A small ferredoxin offers an antibody an awkward mix of chemistry. At this site, cysteine-rich loops present exposed backbone beside small hydrophobic patches, while the neighbouring helices and strands carry amides and charges of both signs. A binder has to cover the nonpolar parts without stranding the polar ones.

The target, a ferredoxin from the DPANN group, has this sequence: MAKTTVILEKFKCIGCGTCAALCPEFWELEDMKAKLKGSKLKNTSEGEIETLEKDLNKDQLKCNHDCEQNCPVACIQVK

The binder is an antibody Fv, which starts as: VH: QVQLQQSGAELARPGASVKLSCKASGYTSTIYMLSWVKQRTGQGLEWIGENILLTGFTYHNEKFRGKATLTADKSSSTAYVQLSSLTSEDSAVYFCARGTSTRGYPYWGQGTLVTVSA VL: DVLMTQTPLSLPVSLGDQASISCRSSQSLLLLSGSNLLEWYLQKPGQSPKLLIYKASNRASGVPDRFSGSGSGTDFTLKISRVEAEDLGVYYCFQSAHQQKTFGGGTKLEIK

All structures and effects on binding here come from prediction, and none from a laboratory measurement. Numbering runs sequentially along each chain rather than following an antibody scheme. Binder residues carry the label VH or VL, and unlabelled residues belong to the target. Each trial modifies the current lead, initially the starting design, and is judged against it.

## Trial 1: VH 57 and VL 31

VH Phe57 to Lys replaces a ring lying on Ile14, Gly15 and Cys16, and VL Leu31 to Thr shortens a side chain resting on Gln77. Together they greatly weaken predicted binding, and the starting design stays. The complex cannot be placed reliably, so there are no new contacts to interpret.

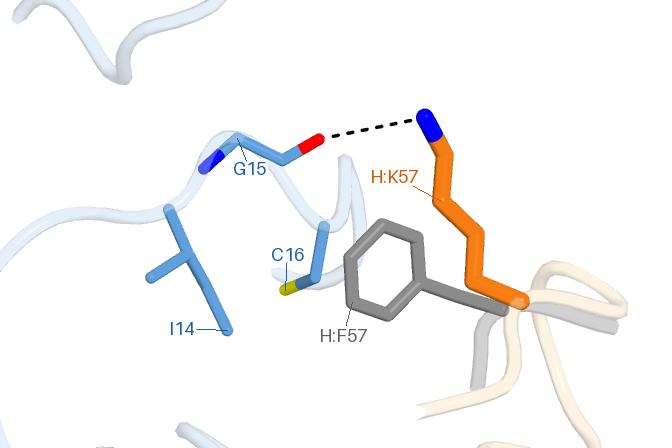
VH Phe57 to Lys beside Ile14, Gly15 and Cys16, with the old side chain gray, the new one orange and target residues blue. Throughout, dashed lines are the polar contacts of just the one model drawn; the text counts only contacts that most of the models share.

## Trial 2: VH 32 and VL 33

VH Tyr32 to Trp enlarges a residue touching Leu22 and Asn70, while VL Ser33 to Gly removes a side chain hydrogen-bonded to Gln77. In silico, the pair should leave affinity about the same, and it is not kept. The tryptophan only grazes Asn70, and the glycine retains a backbone hydrogen bond to Gln77. New contacts from VH Leu54 and VH Thr55 may offset the losses.

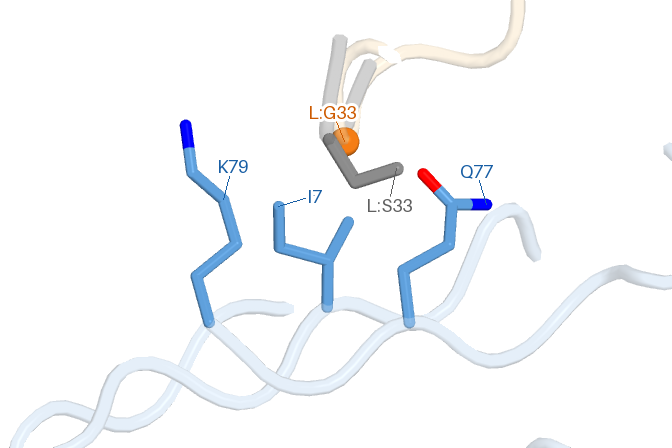
VL Ser33 to Gly, with Ile7, Gln77 and Lys79.

## Trial 3: VL 99

VL Gln99 to Arg alters a residue that hydrogen-bonds to the Lys12 backbone and touches Val73. Predicted binding moves in neither direction to speak of, so the glutamine stays. Arginine bonds to the backbone of Phe11, Lys12 and Cys13, but it leaves Val73 and approaches Lys33, where repulsion may cancel the gain.

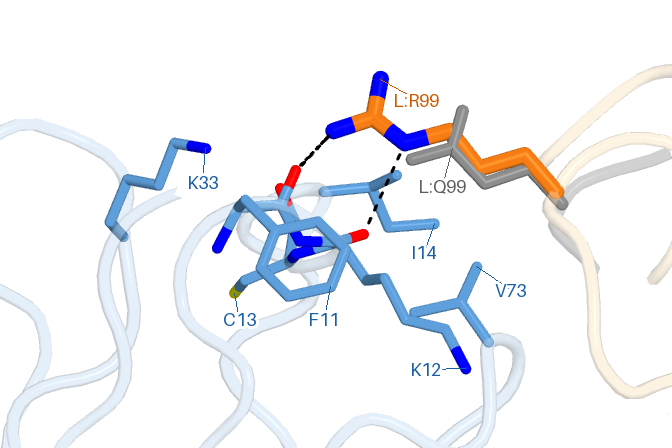
VL Gln99 to Arg, with Phe11, Lys12, Cys13, Ile14, Lys33 and Val73.

## Trial 4: VH 57

VH Phe57 to Lys now comes alone, taking the ring off Ile14, Gly15 and Cys16. With this substitution the binder is expected to bind worse, and it is dropped. Lysine touches Cys16 and hydrogen-bonds to the Gly15 backbone but gives up Ile14. A flexible, charged chain is probably a poor replacement for a flat cover over this loop.

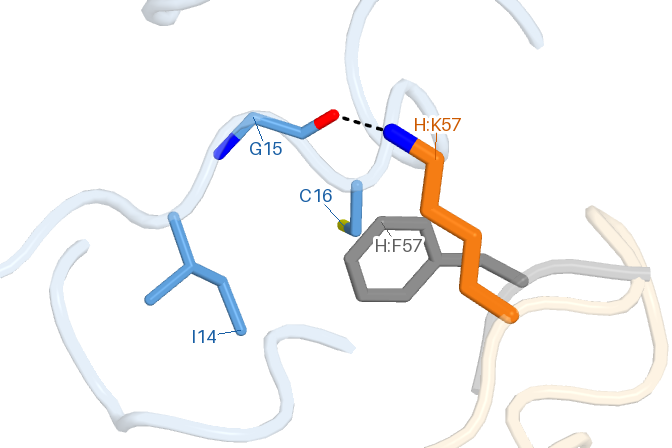
VH Phe57 to Lys, with Ile14, Gly15 and Cys16.

## Trial 5: VL 33

VL Ser33 to Trp puts a large ring in place of the hydroxyl that bonds to Gln77. When you make it, predicted affinity roughly holds, and the current lead stands. Tryptophan spreads across Thr5, Ile7, Gln77 and Lys79, but VL Leu32 and VL Ala97 lose backbone hydrogen bonds, which perhaps uses up the benefit.

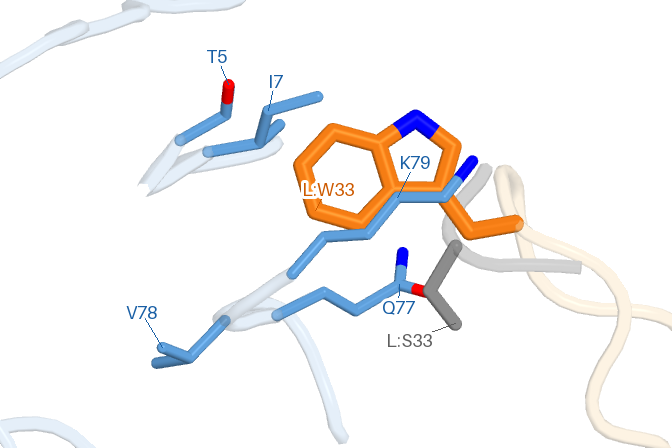
VL Ser33 to Trp, with Thr5, Ile7, Gln77 and Lys79.

## Trial 6: VL 33

VL Ser33 to Thr adds a methyl group to the same partner of Gln77. It leaves predicted binding essentially unchanged and is not adopted. Threonine keeps the backbone bond, loses the side-chain one and reaches Lys79. The serine's own hydrogen bond appears dispensable.

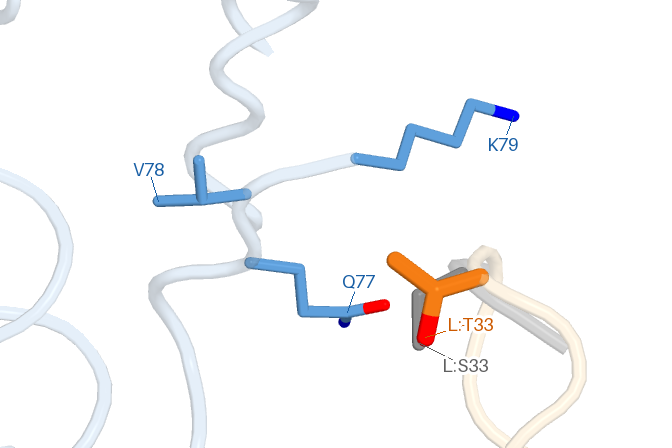
VL Ser33 to Thr, with Gln77, Val78 and Lys79.

## Trial 7: VH 52

VH Ile52 to His changes a side chain nestled against Thr18 and Pro72. In silico, this should lower affinity, so isoleucine stays. Histidine keeps both contacts and adds hydrogen bonds to Thr18 and the Asn70 backbone. Those bonds may not repay the cost of stripping water from a polar ring.

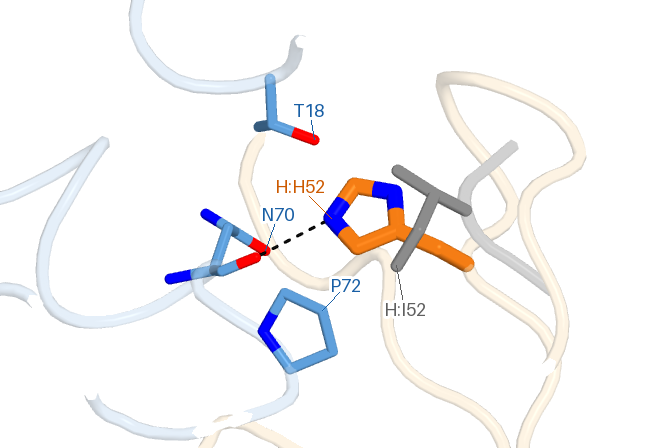
VH Ile52 to His, with Thr18, Asn70 and Pro72.

## Trial 8: VH 52 and VL 32

VH Ile52 to Lys revisits the contact with Thr18 and Pro72, while VL Leu32 to Ile reshapes a side chain on Ile7, Glu9 and Ile49. The predicted direction is steeply downward, and both are discarded. The isoleucine reproduces the leucine's contacts, whereas the lysine leaves Pro72 to bond with Asn70. That makes the lysine the likelier cause, though the pair cannot prove it.

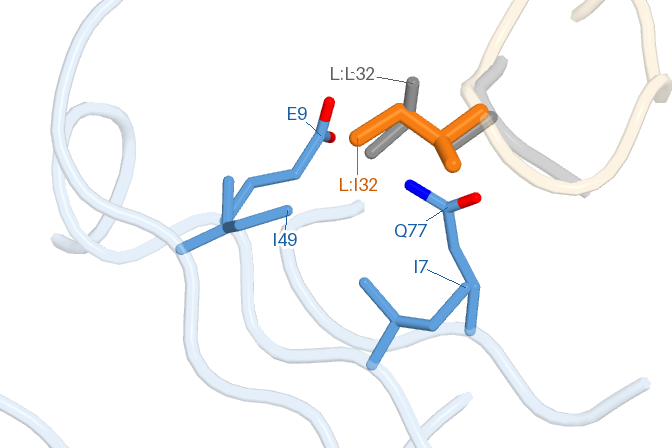
VL Leu32 to Ile, with Ile7, Glu9, Ile49 and Gln77.

## Trial 9: VH 30 and VH 52

VH Thr30 to Leu replaces a residue hydrogen-bonded to Asp66 and Asn70, and VH Ile52 to Tyr puts a phenol at Thr18 and Pro72. If both are made, the binder is predicted to bind far worse, so neither is kept. The leucine finds no lasting partner, and the tyrosine trades Pro72 for Asn70. Every replacement of VH Ile52 has been larger and more polar, which suggests a preference for compact hydrocarbon.

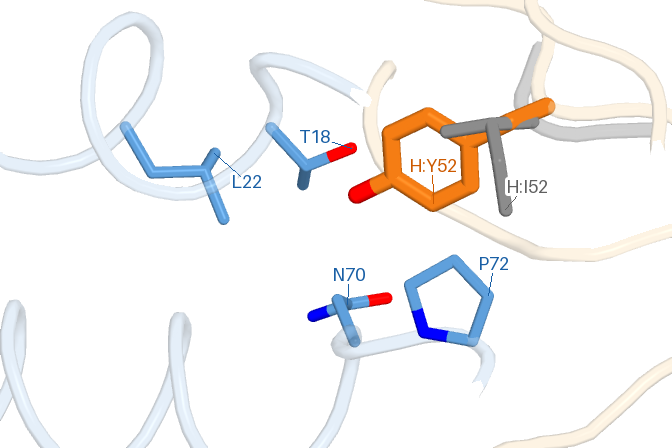
VH Ile52 to Tyr, with Thr18, Leu22, Asn70 and Pro72.

## Trial 10: VL 31 and VL 97

VL Leu31 to Thr, at Gln77, is paired with VL Ala97 to Arg, where the alanine's backbone bonds to Lys12. When you put both in, predicted affinity rises, and this becomes the current lead. Threonine still touches Gln77. Arginine forms a salt bridge with Glu9 and bonds to the Ala74 backbone, despite the nearby positive charge of Lys12. The salt bridge is an appealing explanation, but neither substitution is tested alone.

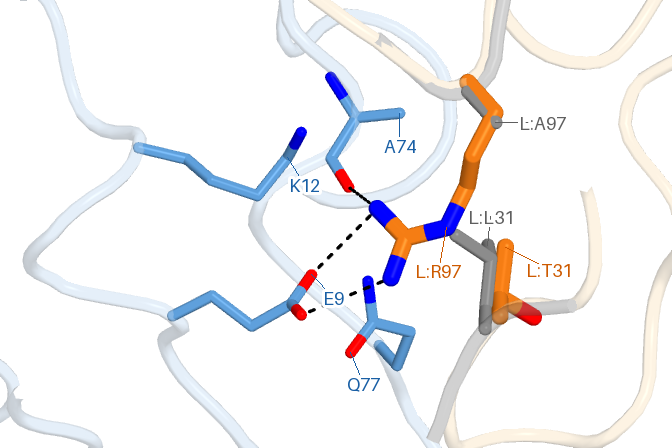
VL Ala97 to Arg and VL Leu31 to Thr, with Glu9, Lys12, Ala74 and Gln77.

## Trial 11: VH 32 and VH 103

VH Tyr32 to Asn removes a ring resting on Asn70, and VH Arg103 to Ser shortens a residue that brushes Gln69. The pair weakens predicted binding and is set aside. The asparagine still meets Asn70 and bonds to Thr18, while the serine has no stable contact. Reduced coverage of the helix may matter, though either substitution could be responsible.

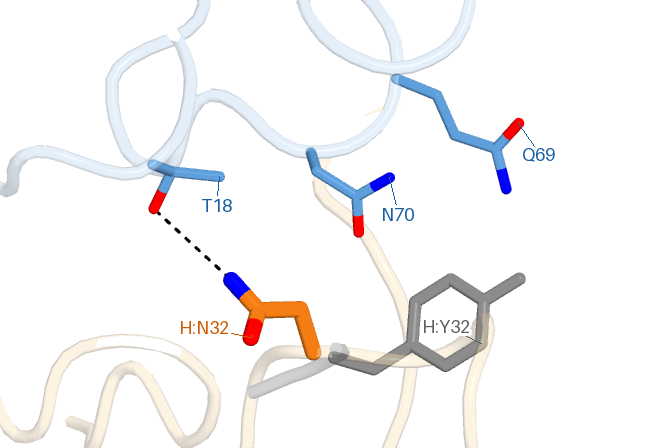
VH Tyr32 to Asn, with Thr18, Gln69 and Asn70.

## Trial 12: VH 101 and VL 33

VH Ser101 to Thr modifies a residue bonded to the Cys71 backbone, and VL Ser33 to Ala one that now simply leans on Gln77. In silico, these should raise affinity, and both join the current lead. Threonine keeps the Cys71 bond, pairs backbone to backbone with Gln69 and touches Ala74, while alanine reaches Lys79. Since VL 33 has seemed indifferent, the threonine's added methyl is the more plausible contributor, but its effect is not isolated.

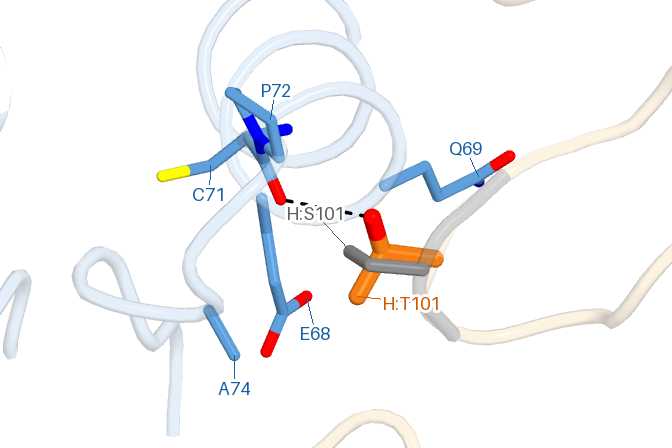
VH Ser101 to Thr, with Glu68, Gln69, Cys71, Pro72 and Ala74.

## Trial 13: VH 56 and VH 57

VH Gly56 to Asp, at a position without lasting target contact, accompanies VH Phe57 to Lys over Ile14, Gly15 and Cys16. Predicted binding heads sharply downward, and the current lead remains. The aspartate finds no partner, and the lysine only skims Gly15 and Cys16. Losing the ring probably hurts again, and replacing glycine may also strain the binder's loop.

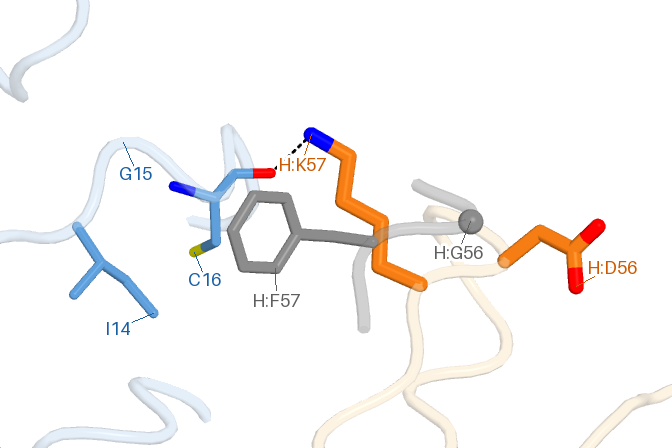
VH Phe57 to Lys and VH Gly56 to Asp, with Ile14, Gly15 and Cys16.

## Trial 14: VL 32

VL Leu32 to Ile comes alone, at a residue that sits on Ile7 and Glu9 and bonds through its backbone to Lys79. With it, the binder is expected to bind about equally well, and leucine stays. The packing survives, and the backbone bond shifts to Gln77. This tolerance, although seen in a later design, supports blaming the lysine in trial 8.

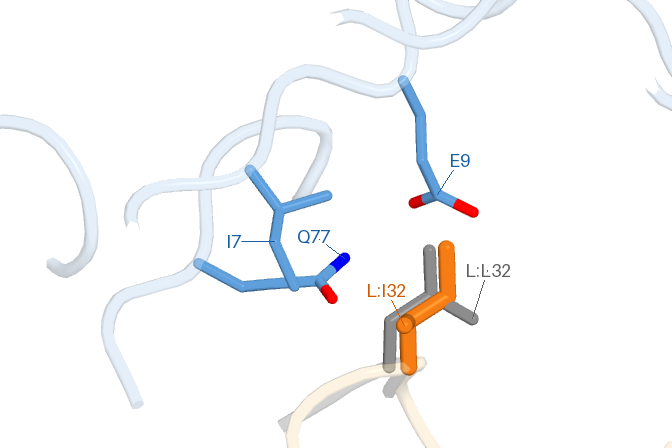
VL Leu32 to Ile, with Ile7, Glu9 and Gln77.

## Trial 15: VL 32 and VL 96

VL Leu32 to Gln makes the contact with Ile7 and Glu9 polar, and VL Ser96 to Tyr enlarges a residue at the fringe of Ala74. When both go in, predicted affinity falls, so they are dropped. Glutamine leaves Ile7 for Thr44, Glu46 and Ile49, while tyrosine still hardly reaches Ala74. Uncovering Ile7 may be costly, but VH Tyr32 also loses contacts, and the causes cannot be separated.

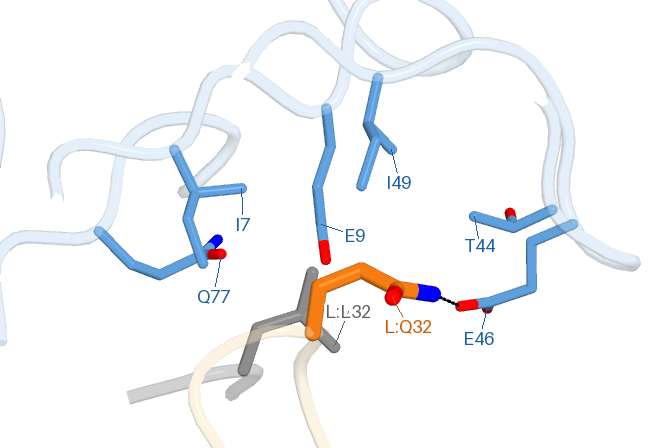
VL Leu32 to Gln, with Ile7, Glu9, Thr44, Glu46 and Ile49.

## Trial 16: VH 32 and VH 57

VH Tyr32 to Phe removes the hydroxyl from a residue on Leu22 and Asn70, and VH Phe57 to Leu trims the cover over Ile14, Gly15 and Cys16. The combination weakens predicted binding and is not retained. The new phenylalanine holds no consistent contact, and the leucine misses Gly15. Either loss could explain the result.

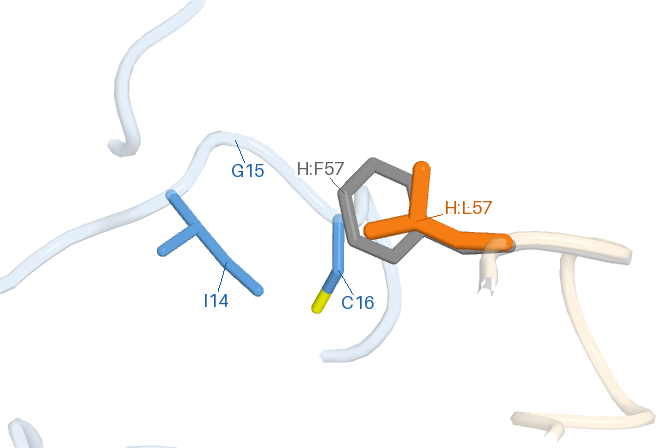
VH Phe57 to Leu, with Ile14, Gly15 and Cys16.

## Trial 17: VH 31 and VH 59

VH Ile31 to Thr changes a marginal neighbour of Asn70, and VH Tyr59 to Glu replaces a ring spanning Ile14, Pro72 and Val73. In silico, they should lower affinity, and the current lead stands. Threonine is just as marginal, while glutamate keeps only a glancing contact with Ile14. Offering a charge to this nonpolar patch is the likelier problem.

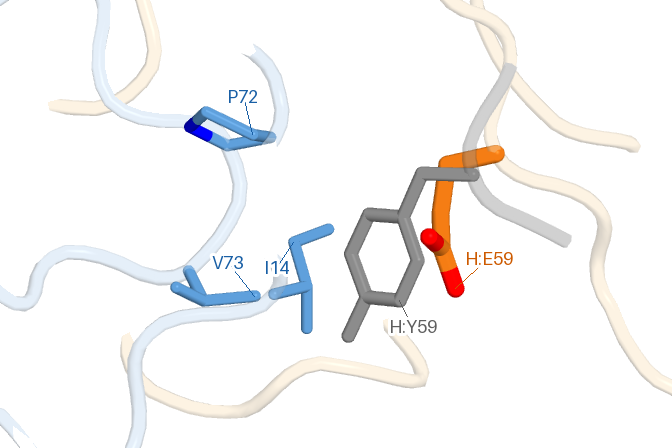
VH Tyr59 to Glu, with Ile14, Pro72 and Val73.

## Trial 18: VH 55

VH Thr55 to Val swaps a hydroxyl bonded to the Cys16 backbone for a methyl. The predicted direction is upward, and the valine is carried forward. It only brushes Cys16, Gly17, Thr18 and Ala21, so its own contacts do not explain the gain. A small resettling may, since VH Ile52 reaches Cys16 and both VH Thr100 and VH Arg103 engage Gln69, although backbone bonds to Asn70 are lost.

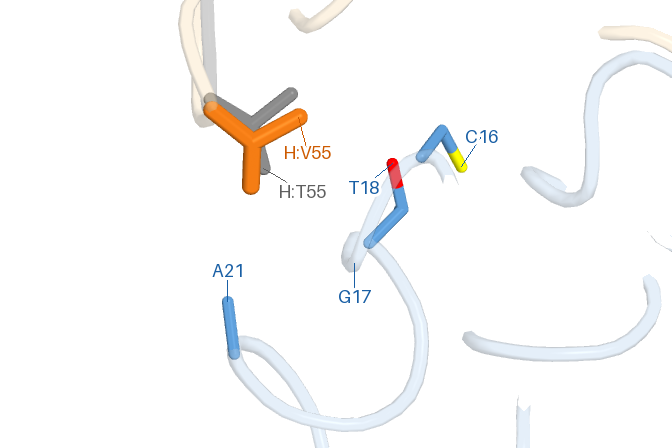
VH Thr55 to Val, with Cys16, Gly17, Thr18 and Ala21.

## What this target wants

The best design carries VH Thr55 to Val, VH Ser101 to Thr, VL Leu31 to Thr, VL Ser33 to Ala and VL Ala97 to Arg. Its interface is modelled with confidence, and it is predicted to bind far better than the starting design.

Its sequence is: VH: QVQLQQSGAELARPGASVKLSCKASGYTSTIYMLSWVKQRTGQGLEWIGENILLVGFTYHNEKFRGKATLTADKSSSTAYVQLSSLTSEDSAVYFCARGTTTRGYPYWGQGTLVTVSA VL: DVLMTQTPLSLPVSLGDQASISCRSSQSLLTLAGSNLLEWYLQKPGQSPKLLIYKASNRASGVPDRFSGSGSGTDFTLKISRVEAEDLGVYYCFQSRHQQKTFGGGTKLEIK

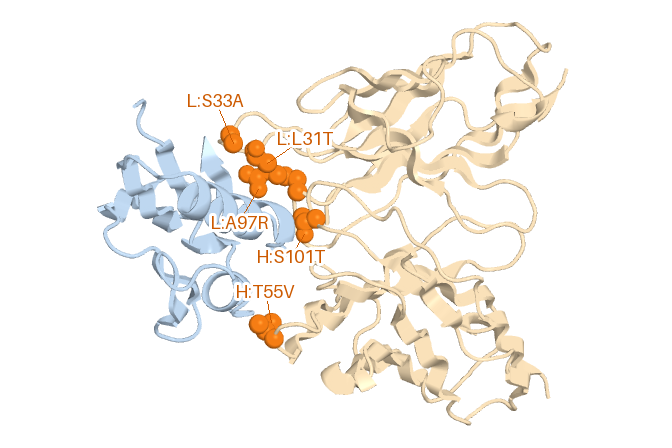
The final complex, with the target pale blue, the binder pale orange and side chains that differ from the start as orange spheres.

The predictions favor hydrophobic cover for the loops around Ile14, Cys16, Pro72 and Val73. That means aromatic rings at VH 57 and VH 59, a compact aliphatic residue at VH 52, and valine over threonine at VH 55. They also favor keeping VH Tyr32 against Leu22 and Asn70, and leucine or isoleucine at VL 32 against Ile7. The evidence for VH 32 and VH 59 comes only from paired substitutions.

The favored polar contacts lie around that cover: VH Thr101 on the backbone of Gln69 and Cys71, and VL Arg97 opposite Glu9, each adopted as half of a pair. VL 33 accepts small and large side chains, and VL 99 accepts glutamine or arginine.

The predictions argue against charge at VH 52, VH 57 or VH 59, and against giving up nonpolar packing merely to add a hydrogen bond.